Designing a nanobody against the enamine deaminase RidA

The target is RidA from Pseudomonadota, an enzyme that hydrolyses reactive enamine and imine intermediates of amino acid metabolism. The site considered here combines a helix bearing a lysine and two phenylalanines with two loops, each offering nonpolar side chains, exposed backbone and an acidic residue.

Target sequence: MTAKRQNISSGSKFEEAFGYSRAVKVGETVYISGTIGMNFATGEVSADPVEQLRQVIRNIEPALKEAGSSLKDVVQITTYVTAPEVFQAIGPELGKIFGDIRPTNAALVVAFPVPDVTVEISATAVIGCGS

Starting nanobody sequence: EVQLLESGGGLVQPGGSLRLSCAASGFTSRTYLMSWVRQAPGKGPEWVSAIWTIIGDTDYADSVKGRFTISRDNSKNTLYLQMNSLRAEDTAVYYCAKGVTKENVGPGYRGQGTLVTVSS

This is the structural model for those sequences.
């Protein structure tokens, strides 16, 4: 067991309540929890799924930075949406965010335990691989 | 438009108790942080307490810890503040609000308020 583990928090109350981290860094790899489009400081969830996606990214990026990484280093995402039309609505914005990064992606239709949430992303990054 | 209706304020003696209510409609399903804020005459707003509605986690200003209890009835979409051991310095208009934290007590979505007067 030679790689050190670093648990990274975004300050979300869900992380404290349910015993998980926003991200976990082990060696050069960063595992990013499924992250919803809630403003974790205020509890607000936008009615617009595109704005929820933008908030997902705002919630992920600080954890990547704390790990010594960035969005460029993301190699894998899983995109969870509540309906096919939600995926269609966020598609162009996904393209803007990830168009130069091009991680692997699986897109799934699911239900979420937070009722207004329509978009969630989990991700894996490898530090420095995007530079 | 916000539909927050605070009630339960009134005149009470020091050491007394009041229970404030906030009936909410149309919007609480979109915010998962609800708060009480108070404003004493001639003072700026002061964050009092908050609850994260899904998980039930609560937090309180130091000035009210141990005396005030925030709670919520999700079935009635109603936020409560139980205020015990009231003091003269608790005199204020009390507002319920969405998305207000102790770090960001500014213009938030809030109702008209309910006046609490603590006086002998």
């Amino acid at each position: 067991m030679t790689a050190k583990r670093q648990n990274i928090s975004s300050g979300s109350k869900f992380e404290e309540a349910f015993g998980y981290s926003r991200a976990v860094k082990v060696g050069e790899t960063v595992y990013i929890s499924g992250t919803i489009g809630m403003n974790f400081a205020t509890g607000e969830v936008s009615a617009d799924p595109v704005e929820q996606l933008r908030q997902v990214i705002r919630n992920i990026e600080p954890a990547l930075k704390e790990a010594g990484s960035s969005l460029k280093d993301v190699v894998q995402i899983t995109t969870y949406v509540t309906a096919p039309e939600v995926f269609q609505a966020i598609g162009p914005e996904l393209g803007k965010i990830f168009g130069d990064i091009r991680p692997t992606n699986a897109a799934l239709v699911v239900a979420f335990p937070v009722p207004d949430v329509t978009v969630e992303i989990s991700a894996t990054a490898v530090i420095g691989c995007g530079s | 438009e916000v539909q927050l209706l605070e009630s339960g304020g009134g005149l009470v003696q020091p050491g007394g108790s009041l229970r404030l209510s906030c009936a909410a409609s149309g919007f609480t399903s979109r915010t998962y942080l609800m708060s009480w804020v108070r404003q004493a005459p001639g003072k700026g707003p002061e964050w009092v307490s908050a609850i994260w509605t899904i998980i039930g986690d609560t937090d309180y200003a130091d000035s009210v810890k141990g005396r005030f209890t925030i709670s919520r009835d999700n079935s009635k979409n109603t936020l409560y503040l139980q205020m015990n051991s009231l003091r003269a310095e608790d005199t204020a208009v009390y507002y319920c609000a969405k998305g207000v934290t102790k770090e960001n007590v500014g213009p938030g979505y809030r109702g008209q308020g309910t006046l609490v007067t603590v006086s002998s």

All structures and binding outcomes described here are computed predictions, not measurements. Residues are numbered sequentially along each chain, without an antibody numbering scheme.

In the starting model, the binder's CDR1 meets the target loops through R30, Y32 and L33, while CDR2 faces the helix through W52, I55 and D57. Each variant is made from the best design so far, called the template, and is compared with it.

Predicted affinity for the target after Y32→M in CDR1 and D57→E in CDR2 is greatly reduced. In the template, Y32 lies against target M38, V45, V114 and P115 and hydrogen-bonds to both the side chain and backbone of D116, while binder D57 forms a salt bridge with target K13. The variant has no reliable pose. Glutamate keeps the charge whereas methionine lacks the ring and hydroxyl, so the tyrosine is the likelier loss, although neither mutation is tested alone.

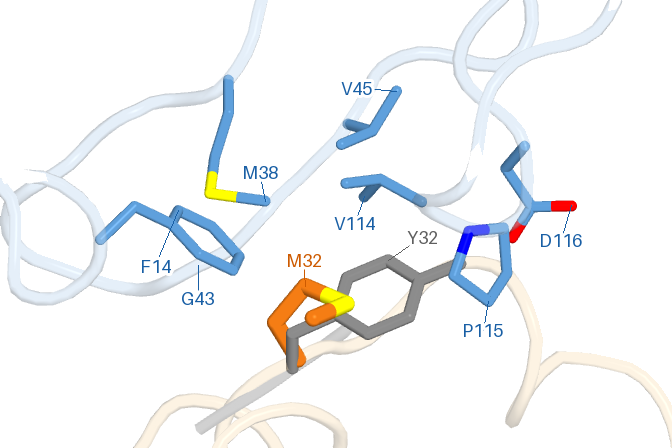
Y32→M beside target M38, V45, V114, P115 and D116, with the old side chain gray, the new one orange and target residues blue. These views use one predicted model apiece and draw its polar contacts as dashes; the description keeps to bonds found in a majority of the models.

The CDR1 pair T31→I and Y32→K is expected to weaken binding severely. Binder T31 only grazes target T42, G43 and E44, whereas Y32 is extensively engaged. The new side chains cannot be placed with confidence, but a charged lysine would plausibly fit poorly among the tyrosine's largely nonpolar neighbours.

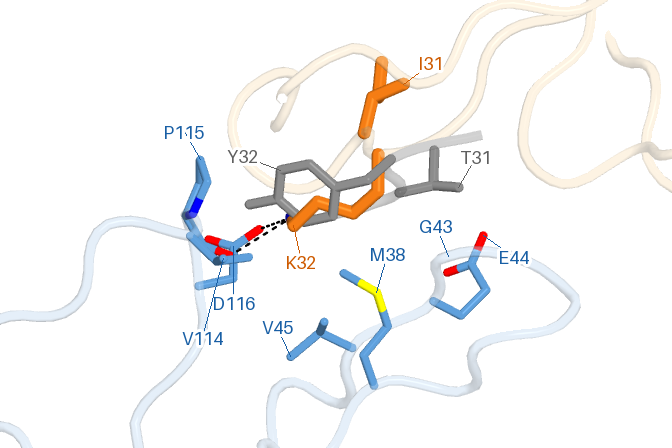
T31→I and Y32→K with target M38, G43, E44, V45 and D116.

With S29→M and R30→S in CDR1, modelled binding drops. Binder S29 scarcely reaches target D116, while R30 rests against A47 and D116 and shares a backbone hydrogen bond with V45. No dependable pose emerges. Serine may be too short to replace the arginine, though the methionine could also contribute.

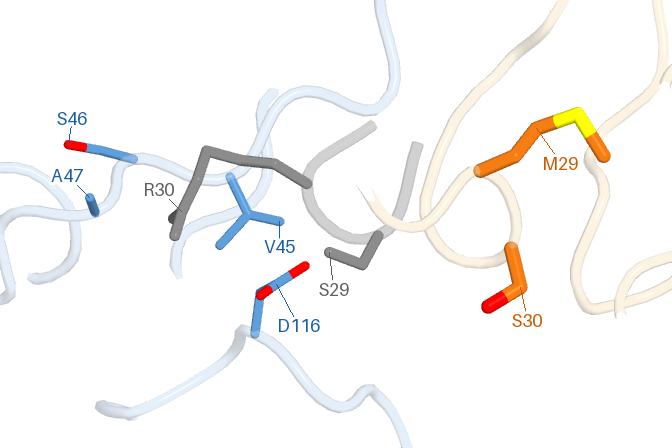
S29→M and R30→S, laid onto the template's pose, with target V45, S46, A47 and D116.

Introducing R30→L and L33→F into CDR1 sharply lowers predicted affinity. The first mutation removes a positive charge near target D116, and the second puts a larger ring where leucine touches target T42. Lost electrostatic attraction and crowding are both possible, but the variant's placement is too uncertain to distinguish them.

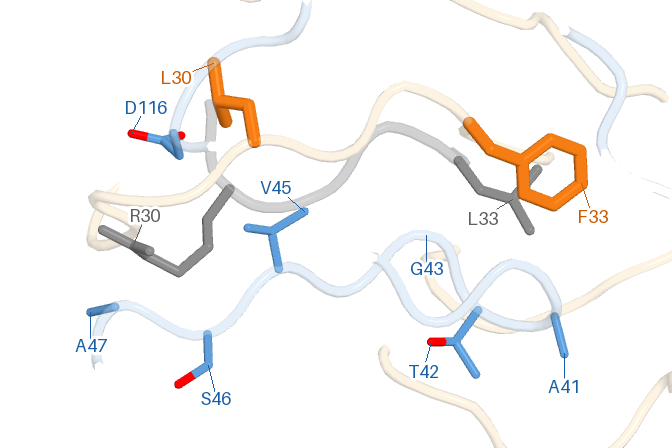
R30→L and L33→F with target T42, V45, A47 and D116.

The CDR2 variant I55→R is predicted to bind far less avidly than the template. Isoleucine sits against K13, F14, A17 and F18 of the target helix, and with arginine the model finds no convincing arrangement. This single mutation suggests that the patch needs a nonpolar partner, since arginine would bring a charge against the phenylalanines and close to the like-charged lysine.

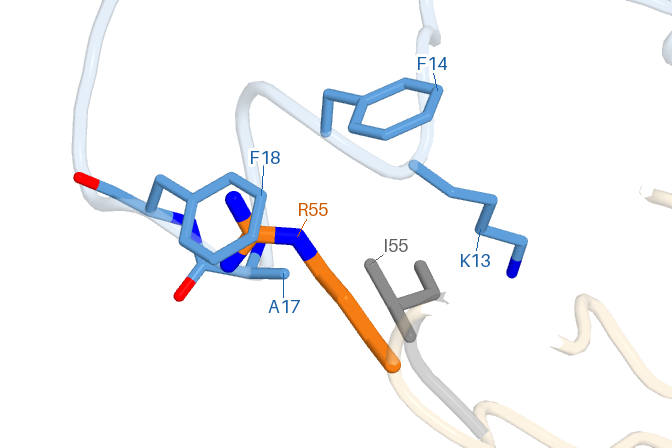
I55→R, laid onto the template's pose, with target K13, F14, A17 and F18.

With R30→I in CDR1 and G99→N in CDR3 included, the binder is predicted to underperform the template. Isoleucine cannot offer arginine's charge to target D116, and asparagine adds a side chain where glycine just brushes target T42. Without a trustworthy pose the cause remains open, and the starting design is still the template.

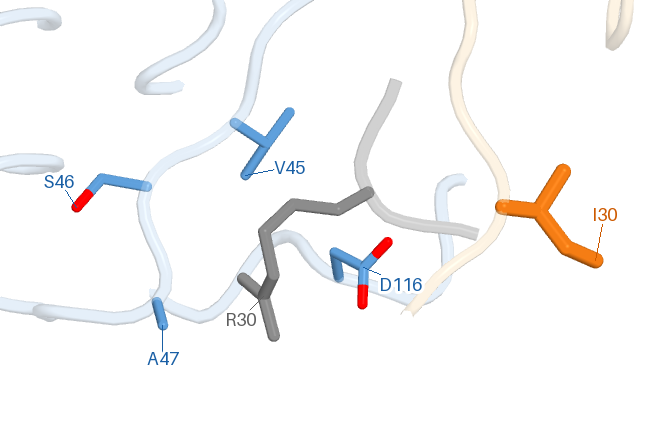
R30→I, laid onto the template's pose, with target V45, S46, A47 and D116.

Computed affinity after L33→S in CDR1 and D57→S in CDR2 is improved. Both serines make only marginal contact, giving up the leucine's packing against target T42 and the aspartate's salt bridge with K13. In exchange, binder T31 now touches and hydrogen-bonds to target E44, and binder W52 reaches target A41. Smaller side chains may let their neighbours settle against the loop. This variant becomes the template.

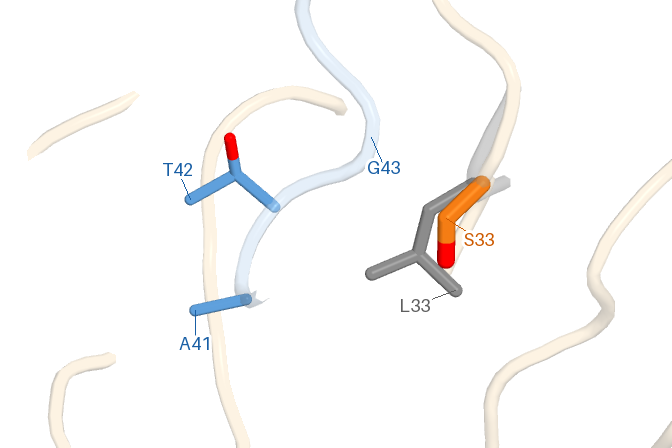
L33→S with target A41, T42 and G43.

Combining Y32→L in CDR1 with W52→N in CDR2 is expected to weaken binding greatly. The template's W52 spans the helix and a loop, touching target K13, F40, A41 and G43, while its Y32 bridges the two loops. The variant cannot be positioned reliably, probably because the smaller replacements cannot cover the surface occupied by two aromatic side chains.

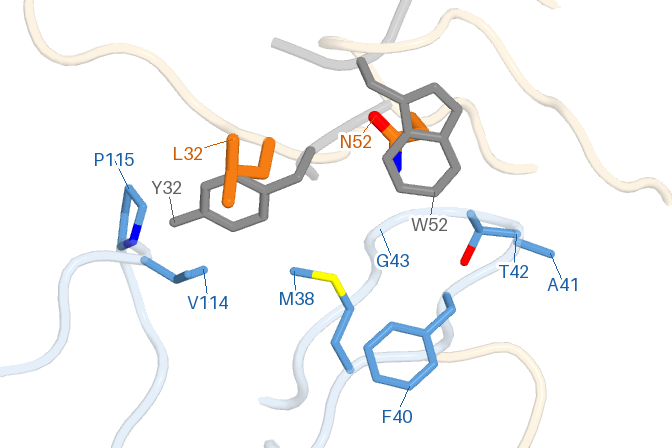
Y32→L and W52→N with target M38, F40, A41, G43, V114 and P115.

When R30→H is tried in CDR1, binding drops according to the model. Histidine preserves the backbone hydrogen bond with target V45, and it touches and hydrogen-bonds to D116. However, it loses the A47 contact and the D116 salt bridge that arginine makes in this template. Arginine's reach and charge therefore appear useful, consistent with the earlier variants carrying serine, leucine or isoleucine here.

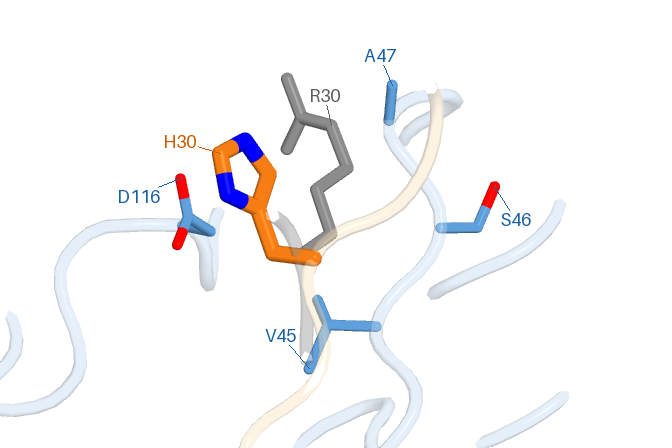
R30→H with target V45, S46, A47 and D116.

Introducing T53→L and I54→L into CDR2 raises predicted affinity. Position 53 has no persistent contact with the target before or after, and position 54 lies against target F14 and V114 in both designs. The contacts do not explain the gain, although leucine's different branching could alter the fit or the shape of CDR2. Both mutations pass into the template.

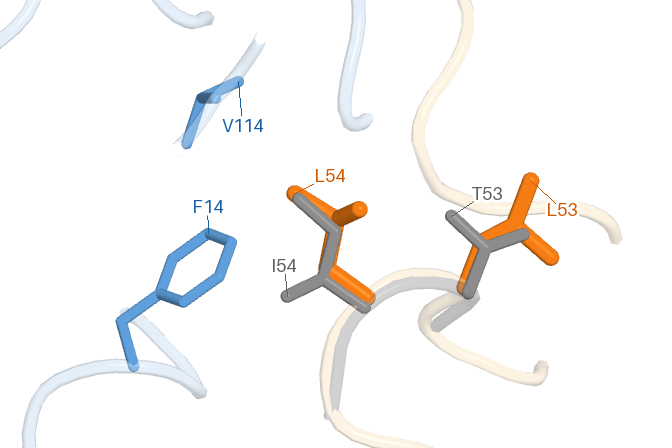
T53→L and I54→L with target F14 and V114.

The S33→L variant, a reversion in CDR1, is predicted to bind less avidly than the template. Leucine regains its contact with target T42, but binder T31 loses its hydrogen bond to E44, and binder T101 in CDR3 no longer rests against A41 and T42. This isolates a preference for serine over leucine at position 33, and suggests that the bulkier residue holds its neighbours away from the target loop.

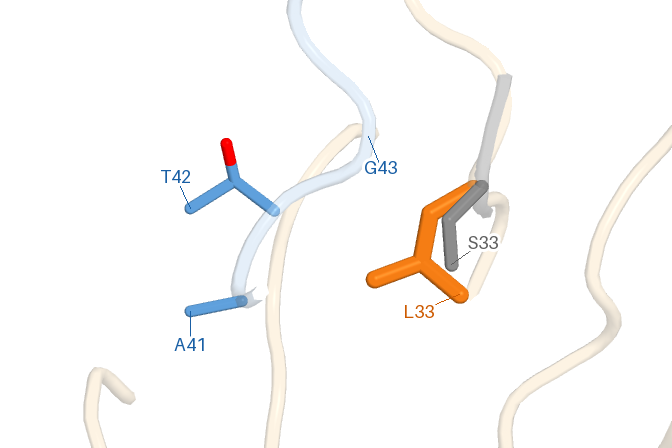
S33→L with target A41, T42 and G43.

With both S33→L in CDR1 and L54→I in CDR2, the binder is expected to fall short of the template. L33 again meets target T42, while I54 leaves F14 and V114 and only skims P113 and P115. Elsewhere, binder Y32 loses its packing against target G43, binder K98 its salt bridge with E44, and binder T101 its contact with A41. Because S33→L is unfavorable alone, the share due to position 54 is unclear.

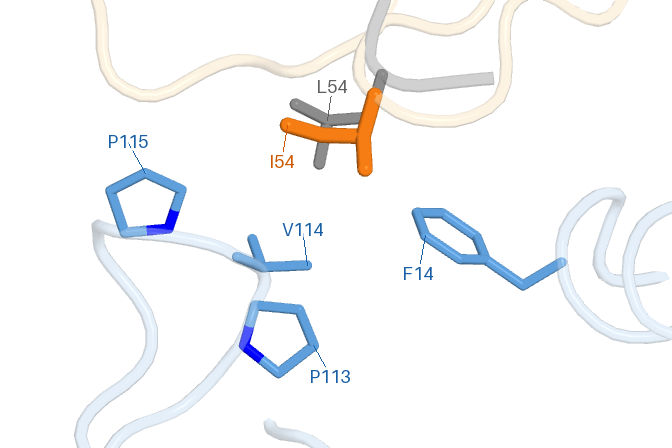
L54→I with target F14, P113, V114 and P115.

Modelled affinity after T31→Q and Y32→G in CDR1 is much reduced, and no credible pose is found. Glutamine may not reproduce threonine's hydrogen bond to target E44, while glycine removes the whole ring from between the target loops and adds flexibility. Every variant lacking Y32 fares far worse than its template, although each carries a second mutation.

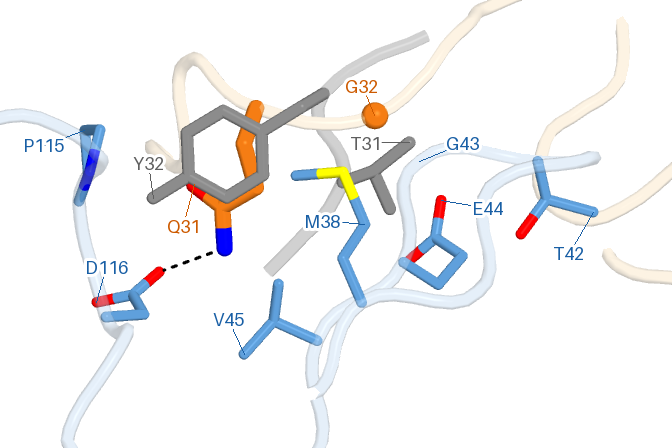
T31→Q and Y32→G with target M38, G43, E44, V45, P115 and D116.

T101→S in CDR3 is expected to improve binding. Threonine touches target A41 and T42, whereas serine keeps only A41, and binder S57 now settles against target K13. Removing a methyl group may ease the approach to the loop and let CDR2 sit closer to the helix. The mutation is carried forward.

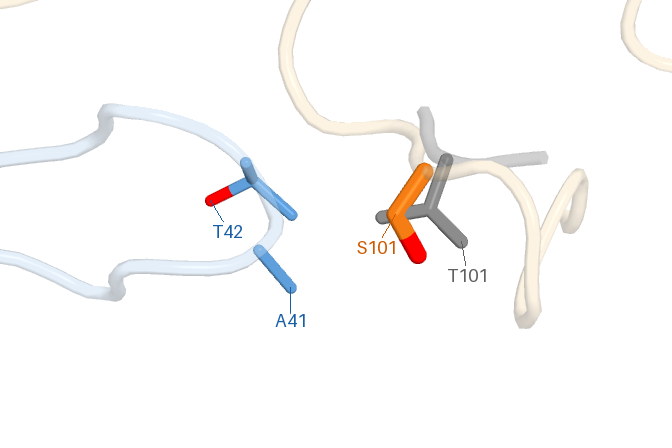
T101→S with target A41 and T42.

With L53→I in CDR2 and S101→N in CDR3, computed binding drops steeply. Position 53 still has no lasting target contact, and N101 loses the serine's contact with target A41. Binder R30 gains hydrogen bonds to the backbone of target V45 and D116, and binder S33 to that of T42, but binder T31 loses both its packing and its hydrogen bond with E44. Asparagine may be too large here, or isoleucine may reshape CDR2. In either case, new hydrogen bonds do not ensure a better design.

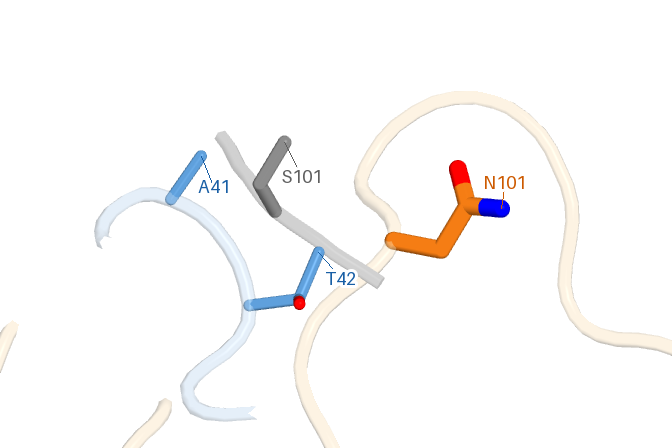
S101→N with target A41 and T42.

The best design overall carries L33→S, T53→L, I54→L, D57→S and T101→S. It is predicted to bind far better than the starting nanobody, with moderate confidence in the modelled interface.

Final nanobody sequence: EVQLLESGGGLVQPGGSLRLSCAASGFTSRTYSMSWVRQAPGKGPEWVSAIWLLIGSTDYADSVKGRFTISRDNSKNTLYLQMNSLRAEDTAVYYCAKGVSKENVGPGYRGQGTLVTVSS

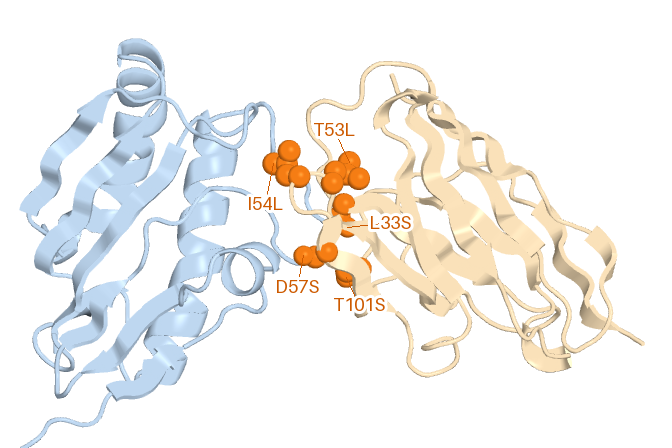
The final complex, with the target pale blue, the binder pale orange and the side chains that differ from the start as orange spheres.

Against the target loops, the predictions favor a binder with tyrosine at position 32, whose ring meets target M38, V45, V114 and P115 while the residue hydrogen-bonds to G43 and D116. They also favor a long, positive arginine at position 30 to pair with target D116. Against the helix, they favor a nonpolar side chain at position 55, facing target F14, A17 and F18. The best design flanks this with an aromatic W52 and leucines at 53 and 54, although the evidence for these comes only from paired mutations. Polar contacts complete the modelled interface, with binder T31 and K98 engaging target E44, and binder D59 pairing with target K13.

Near target A41 and T42, the predictions favor small side chains, with serine preferred to leucine at binder position 33 and to threonine at 101, even though the larger residues touch more of the target. The changes to avoid are added bulk at those two positions, a positive charge at 55, loss of the arginine at 30, and removal of the aromatic side chains, especially Y32.